A binding site built from helices poses a problem of fit: a long strip of nonpolar side chains must be covered closely, while the charged and polar groups beside it need either partners or access to water. Here the site belongs to a chemotaxis protein from Alphaproteobacteria, and the binder is a three-helix miniprotein of 79 residues.

Target sequence: MDTNSSKPLDTVYANSAREMRQLQSQIQQLEDTVLTIVERRTPPTSAEIRELQDFDLISQTLGGLSTFFDKLREQVGTQDCTDINQATESVTLQKLRDRLREKQELFEL

Starting binder sequence: SNPKLRFLLKKMRKLREKTEKLAEIHEEAAEGDESKREEIKEALENLIEVLEEIMAELELAEEFSALRTIAEFMLEQAN

Predicted starting complex, target first:
């Protein structure tokens, strides 16, 4: 390991898999919320509307992952490692960027 | 029943199913399967397309959300 930002690709893909599982859980919750609104046949409550705004967060997260993997593929070469700081520098969502870099507080949720 | 909301539910189920599949692909890629590593980008792009369709439907819900927030503020004032 020659820099603080070098990370094994197996670890990178494992962290991305965890992100996808967290997104899966969020999407399941949003699906349940939409189903409740449809079956109740009344307008969504303020809390439900705020919860539905999580679709924007999910969109930003998926866009960030797509950008991340584009950068990862640009580093495709002869090594099983990547420069994680470079691969995440265009990811604008700070919490996602931190989780991909494995910042301390991120994996307990 | 609102046909747009039922269409939204169908898209939500599709999004959930594709997300589960993509999580499985990532886990296999983490185990070293290079063919799965190649699948990730296309699968992400397909998932993003479904999500963008969902968000376009939700633009109408955001207009409704603004009206709902105003109604709740007015109800609170009546206390």
């Amino acid at each position: 390991m020659d820099t603080n930002s070098s990370k094994p690709l197996d670890t990178v893909y494992a962290n991305s898999a965890r992100e996808m599982r967290q997104l899966q859980s969020q999407i399941q919750q949003l699906e349940d919320t939409v189903l409740t609104i449809v079956e109740r046949r009344t307008p969504p409550t303020s809390a439900e509307i705020r919860e539905l705004q999580d679709f924007d967060l999910i969109s930003q997260t998926l866009g960030g992952l797509s950008t991340f993997f584009d950068k990862l593929r640009e580093q495709v070469g002869t090594q099983d490692c990547t420069d994680i700081n470079q691969a995440t520098e265009s990811v604008t969502l700070q919490k996602l960027r931190d989780r991909l870099r494995e910042k301390q507080e991120l994996f307990e949720l | 029943s609102n046909p747009k909301l039922r269409f939204l539910l169908k898209k939500m189920r599709k999004l959930r199913e594709k997300t589960e599949k993509l999580a499985e692909i990532h886990e296999e890629a983490a185990e070293g399967d290079e063919s799965k590593r190649e699948e990730i980008k296309e699968a992400l792009e397909n998932l993003i397309e479904v999500l963008e369709e969902i968000m376009a439907e939700l633009e109408l819900a955001e207009e409704f959300s603004a009206l709902r927030t105003i109604a709740e503020f007015m109800l609170e004032q009546a206390n």

All structures and effects described here are computed, with nothing measured in the laboratory. At the start, binder helix 1 runs along the target from Val38 to Tyr13, while helix 2 covers target residues including Phe55, Leu62 and Phe69. Each design is compared with the parent sequence, the best one found so far.

## Design 1: Gln77→Arg

Binder Gln77, in helix 3, has no consistent contact with the target. Arginine here is predicted to strengthen binding, and the mutation enters the parent sequence. Arg77 only grazes target Leu93, but binder Phe64 gains contacts with target Ile37 and Leu52, and binder Leu44 with target Ser66, while binder Thr19 loses target Leu23. The benefit may therefore come indirectly, from a shift in how the binder sits.

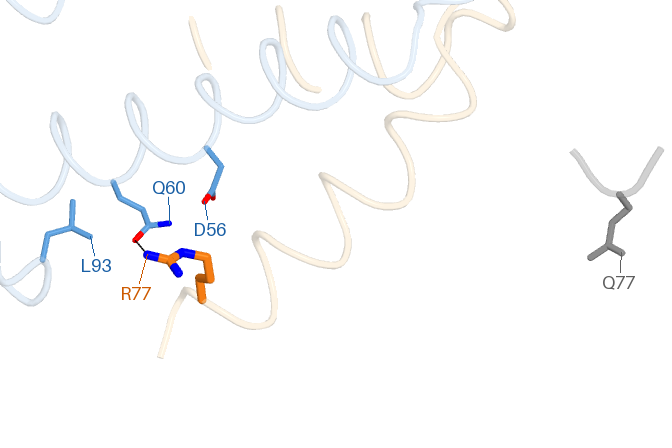
Gln77→Arg near target Asp56, Gln60 and Leu93, with the old binder laid onto the new pose, the old side chain gray, the new one orange and target residues blue. Only one of the repeated predictions is pictured each time, with dashes for its possible hydrogen bonds; the discussion ignores those that don't recur across predictions.

## Design 2: Ala30→Val

In helix 1, binder Ala30 rests against target Tyr13 and Ala14. The valine design scores far below the parent sequence and is discarded. Val30 keeps both neighbors and adds target Asp10, while binder Ala66 and Leu67 lose target Ile49. A β-branched side chain is probably too bulky here, and may disturb distant packing.

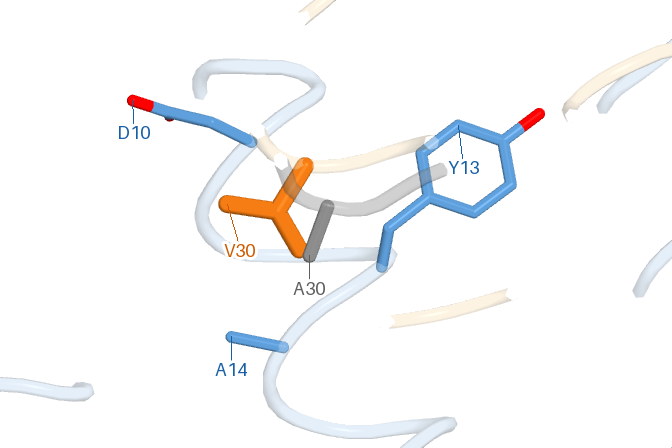
Ala30→Val beside target Asp10, Tyr13 and Ala14.

## Design 3: Ala66→Asn

Binder Ala66, in helix 3, touches target Ile49. Asparagine is predicted to be tolerated but brings no gain, so alanine stays. Asn66 meets the same isoleucine, suggesting room for a small polar group.

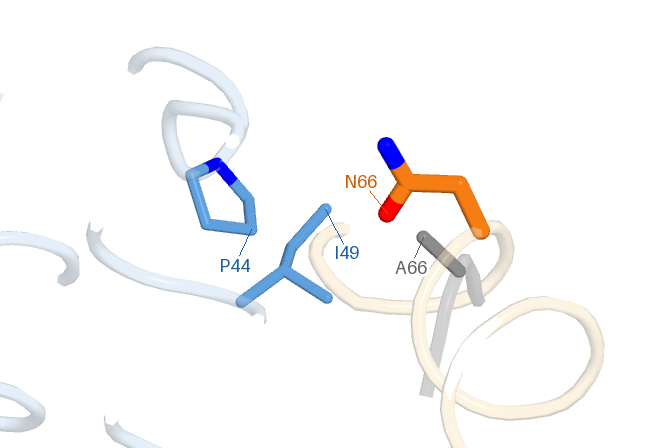
Ala66→Asn with target Pro44 and Ile49.

## Design 4: His26→Met

Binder His26, in helix 1, hydrogen-bonds to target Ser16 and also lies against Ala17, Met20 and Phe69. Methionine is computed to be favorable and joins Arg77 in the parent sequence. Met26 keeps these neighbors without the hydrogen bond, so a flexible, nonpolar side chain may suit this largely hydrophobic pocket better than an imidazole does. Changes elsewhere could contribute: binder Thr19 gains target Met20 and Leu23, and binder Arg16 gains a hydrogen bond to target Gln28, although binder Ala66 loses target Ile49.

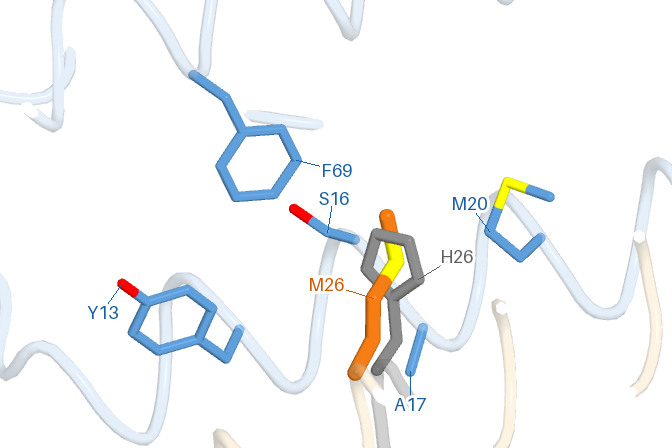
His26→Met among target Tyr13, Ser16, Ala17, Met20 and Phe69.

## Design 5: Thr19→Ile

Midway along helix 1, binder Thr19 contacts target Met20, Leu23, Gln24 and Ile27. Isoleucine scores about level with the parent sequence and is not kept. Ile19 retains all of these but Ile27, which binder Arg16 now reaches. The added hydrophobic bulk seems to redistribute contacts without improving the fit.

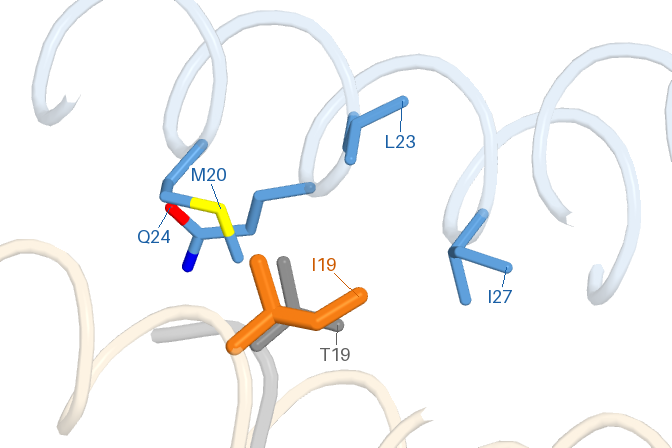
Thr19→Ile with target Met20, Leu23, Gln24 and Ile27.

## Design 6: Ala66→Asn

With Met26 in place, binder Ala66 has no regular partner on the target. The predicted effect of asparagine is neutral in this background too, and the parent sequence stands. Asn66 only skims target Pro43, Pro44 and Ile49, probably too lightly to matter.

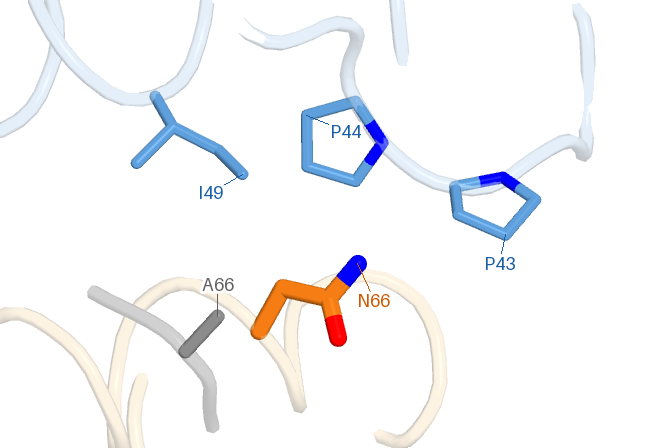
Ala66→Asn near target Pro43, Pro44 and Ile49.

## Design 7: Leu9→Ala

Binder Leu9, early in helix 1, covers target Val34, Leu35 and Val38. Shortening it leaves predicted binding about the same, and leucine is retained. Ala9 reaches only target Leu35. Binder Leu5 and Leu8 also cover this patch, which may make the larger side chain dispensable.

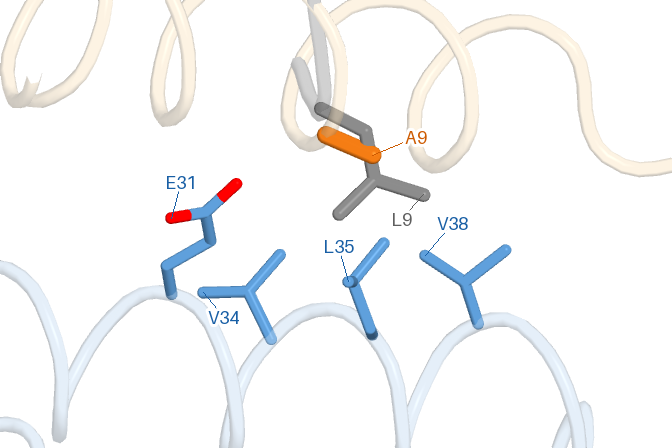
Leu9→Ala opposite target Glu31, Val34, Leu35 and Val38.

## Design 8: Glu20→Gln

Binder Glu20, in helix 1, lies against target Gln24. Its amide counterpart is computed to make little difference and is not adopted. Gln20 makes the same contact, which apparently does not depend on a negative charge.

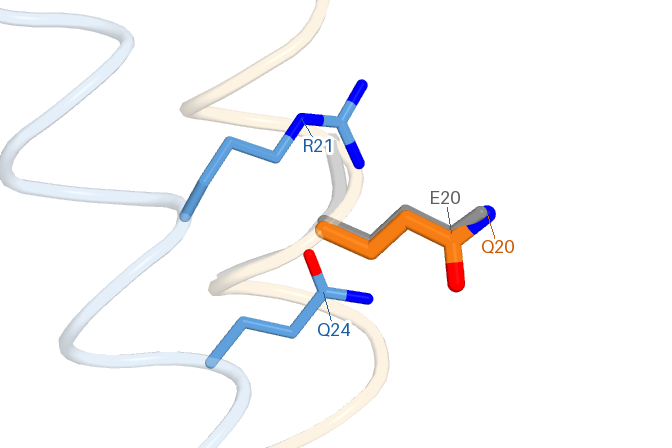
Glu20→Gln beside target Arg21 and Gln24.

## Design 9: Ala29→Tyr

Near the end of helix 1, binder Ala29 touches target Tyr13. Tyrosine is predicted to be damaging, so alanine remains. Tyr29 reaches target Leu9 and Asp10 as well as Tyr13, but binder Ala30 loses target Ala14 and binder Arg37 loses target Tyr13. The large ring seems to gain its contacts at the expense of its neighbors' fit.

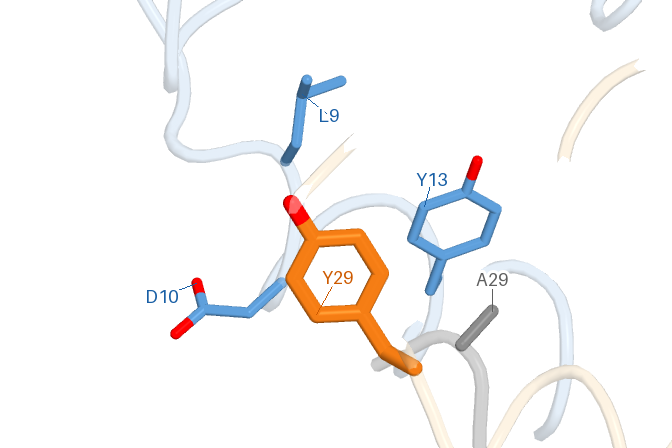
Ala29→Tyr with target Leu9, Asp10 and Tyr13.

## Design 10: Phe7→Tyr

Binder Phe7, in helix 1, makes no lasting contact with the target. The tyrosine design scores much like the parent sequence and is set aside. Tyr7 also stays clear of the target, so its hydroxyl presumably has nothing to add.

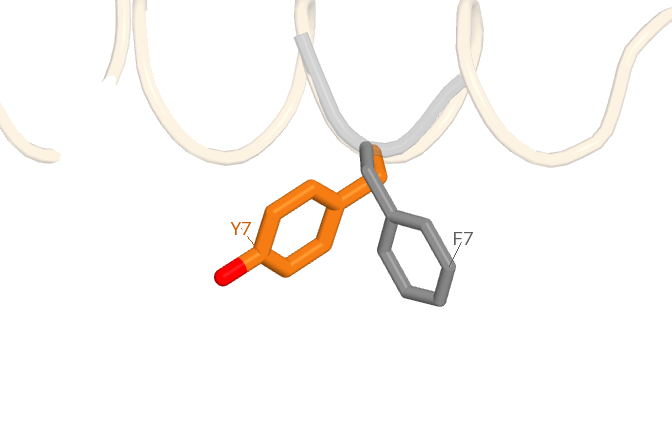
Phe7→Tyr, with no target residue close enough to be drawn.

## Design 11: Glu24→Phe

In helix 1, binder Glu24 only brushes target Arg21. Phenylalanine is predicted neither to strengthen nor to weaken binding, and is not kept. An aromatic ring can stack against arginine, but Phe24 makes the same marginal contact, probably too slight for such an interaction to help.

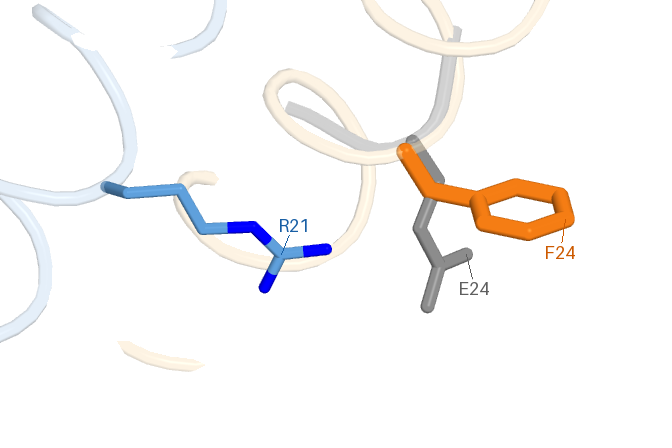
Glu24→Phe near target Arg21.

## Design 12: Ile70→Arg

Binder Ile70, in helix 3, meets target Gln53. Arginine is predicted to be tolerated, and the parent sequence is unchanged. Arg70 finds no stable partner on the target, which suggests that the original contact contributes little.

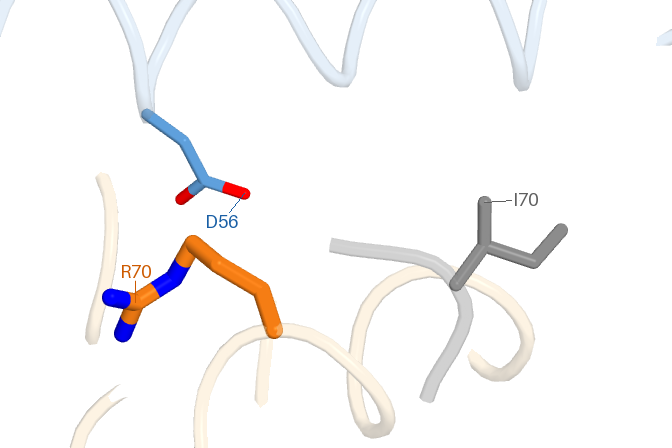
Ile70→Arg near target Asp56, with the old binder laid onto the new pose.

## Design 13: Ile40→Met

From helix 2, binder Ile40 contacts the aromatic target residues Tyr13 and Phe69. The predicted effect of methionine is negative, and the mutation is rejected. Met40 touches the same residues, so the contacts do not explain the result. One possibility is that the compact, less flexible isoleucine fills this space better.

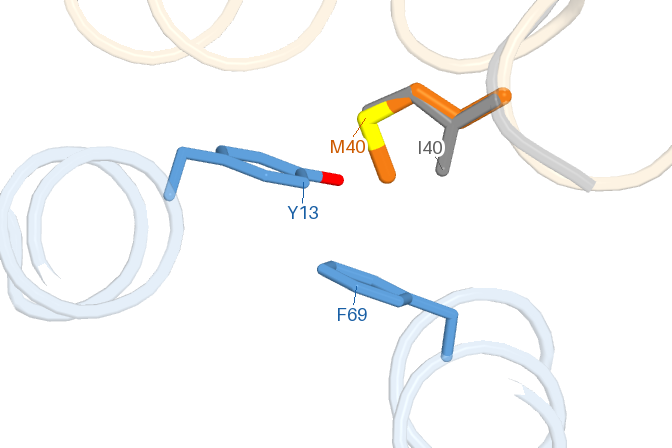
Ile40→Met against target Tyr13 and Phe69.

## Design 14: Leu67→Met

Binder Leu67, in helix 3, sits against target Ile49 and Leu52. Methionine is computed to be neutral, so leucine stays. Met67 keeps both partners and extends to target Pro44; either nonpolar side chain appears adequate for this patch.

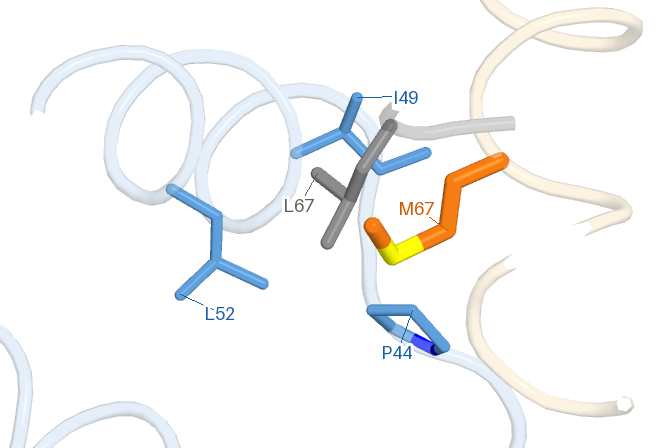
Leu67→Met with target Pro44, Ile49 and Leu52, the old binder overlaid on the new pose.

## Design 15: Lys41→Arg

Binder Lys41, in helix 2, forms a salt bridge with target Asp70. Arginine scores on a par with the parent sequence and is not carried forward. Arg41 preserves the bridge and adds contacts with target Phe69 and Arg73. Repulsion from the positive charge of Arg73 may cancel the extra packing.

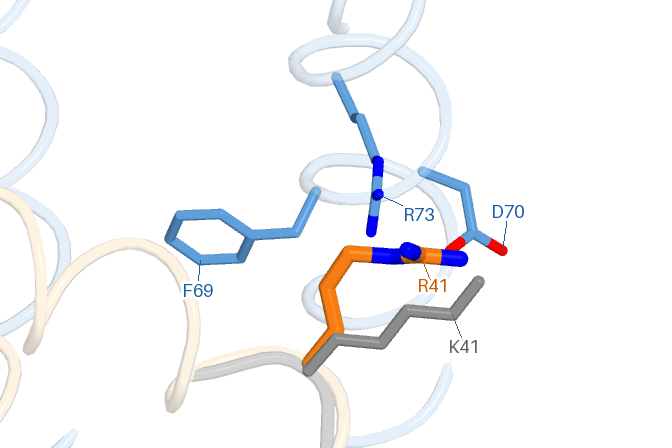
Lys41→Arg with target Phe69, Asp70 and Arg73.

## Design 16: Glu27→Arg

In helix 1, binder Glu27 touches target Ala17 and forms a salt bridge with target Arg21. Reversing the charge has little effect on predicted binding, and glutamate remains. Arg27 loses the bridge and only just reaches Ala17. The ion pair may be worth little, as is common near solvent, or new contacts such as binder Leu44 with target Phe69 may compensate.

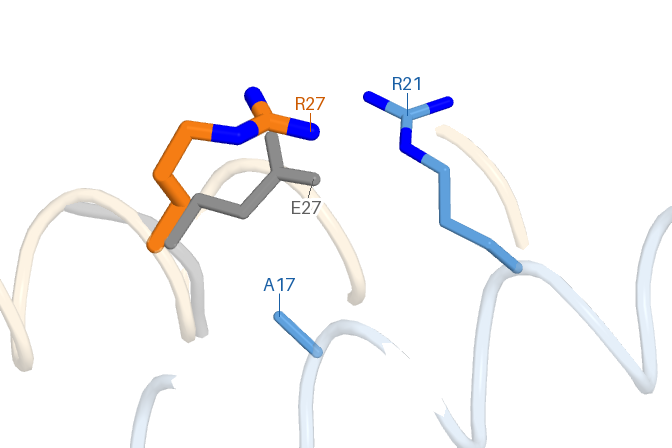
Glu27→Arg beside target Ala17 and Arg21.

## Design 17: Arg13→Tyr

Binder Arg13, in helix 1, makes glancing contact with target Glu31. Tyrosine is predicted to be tolerated without advantage and is not adopted. Binder Tyr13 touches that glutamate just as lightly, consistent with a peripheral position.

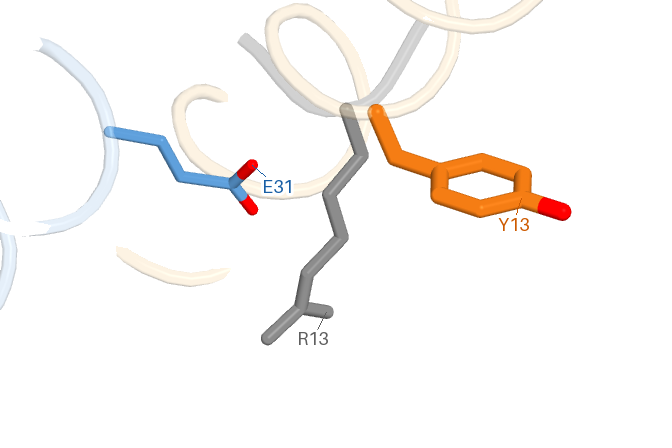
Arg13→Tyr near target Glu31.

## What the target favors

The best design overall is design 4, which carries His26→Met/Gln77→Arg. It scores above the starting binder, and its interface is predicted with confidence.

Final binder sequence: SNPKLRFLLKKMRKLREKTEKLAEIMEEAAEGDESKREEIKEALENLIEVLEEIMAELELAEEFSALRTIAEFMLERAN

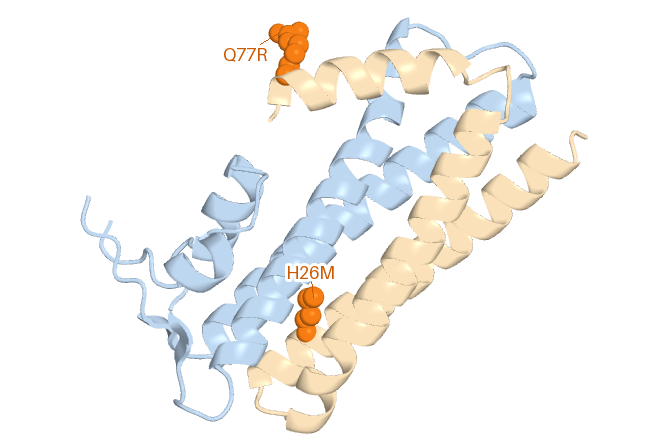
The whole final complex, with the target pale blue, the binder pale orange and the side chains of His26→Met/Gln77→Arg as orange spheres.

The predictions favor a long, mainly nonpolar binding face. In helix 1, binder Leu5, Leu8, Met12, Leu15, Thr19 and Leu22 follow the target from Val38 to Met20. In helix 2, binder Leu44, Leu47 and Ile48 gather around target Leu62, and binder Leu51, Ile54, Met55 and Leu58 around target Phe55. Binder Phe64 and Leu67 extend this surface over target Leu52. Most of these positions are not varied, so their importance is inferred from the modelled structure.

The clearest preferences lie near target Tyr13 and Phe69. There the predictions favor methionine over histidine at binder position 26, isoleucine over methionine at 40, and small alanines at 29 and 30. Elsewhere they favor arginine over glutamine at 77, despite its slight direct contact. Binder Arg16, Glu27 and Lys41 pair with target Glu31, Arg21 and Asp70, although position 41 accepts either basic residue and position 27 tolerates a reversed charge. The changes to avoid are added bulk at binder positions 29 and 30 and methionine at 40, where shape appears to count for more than hydrophobicity alone.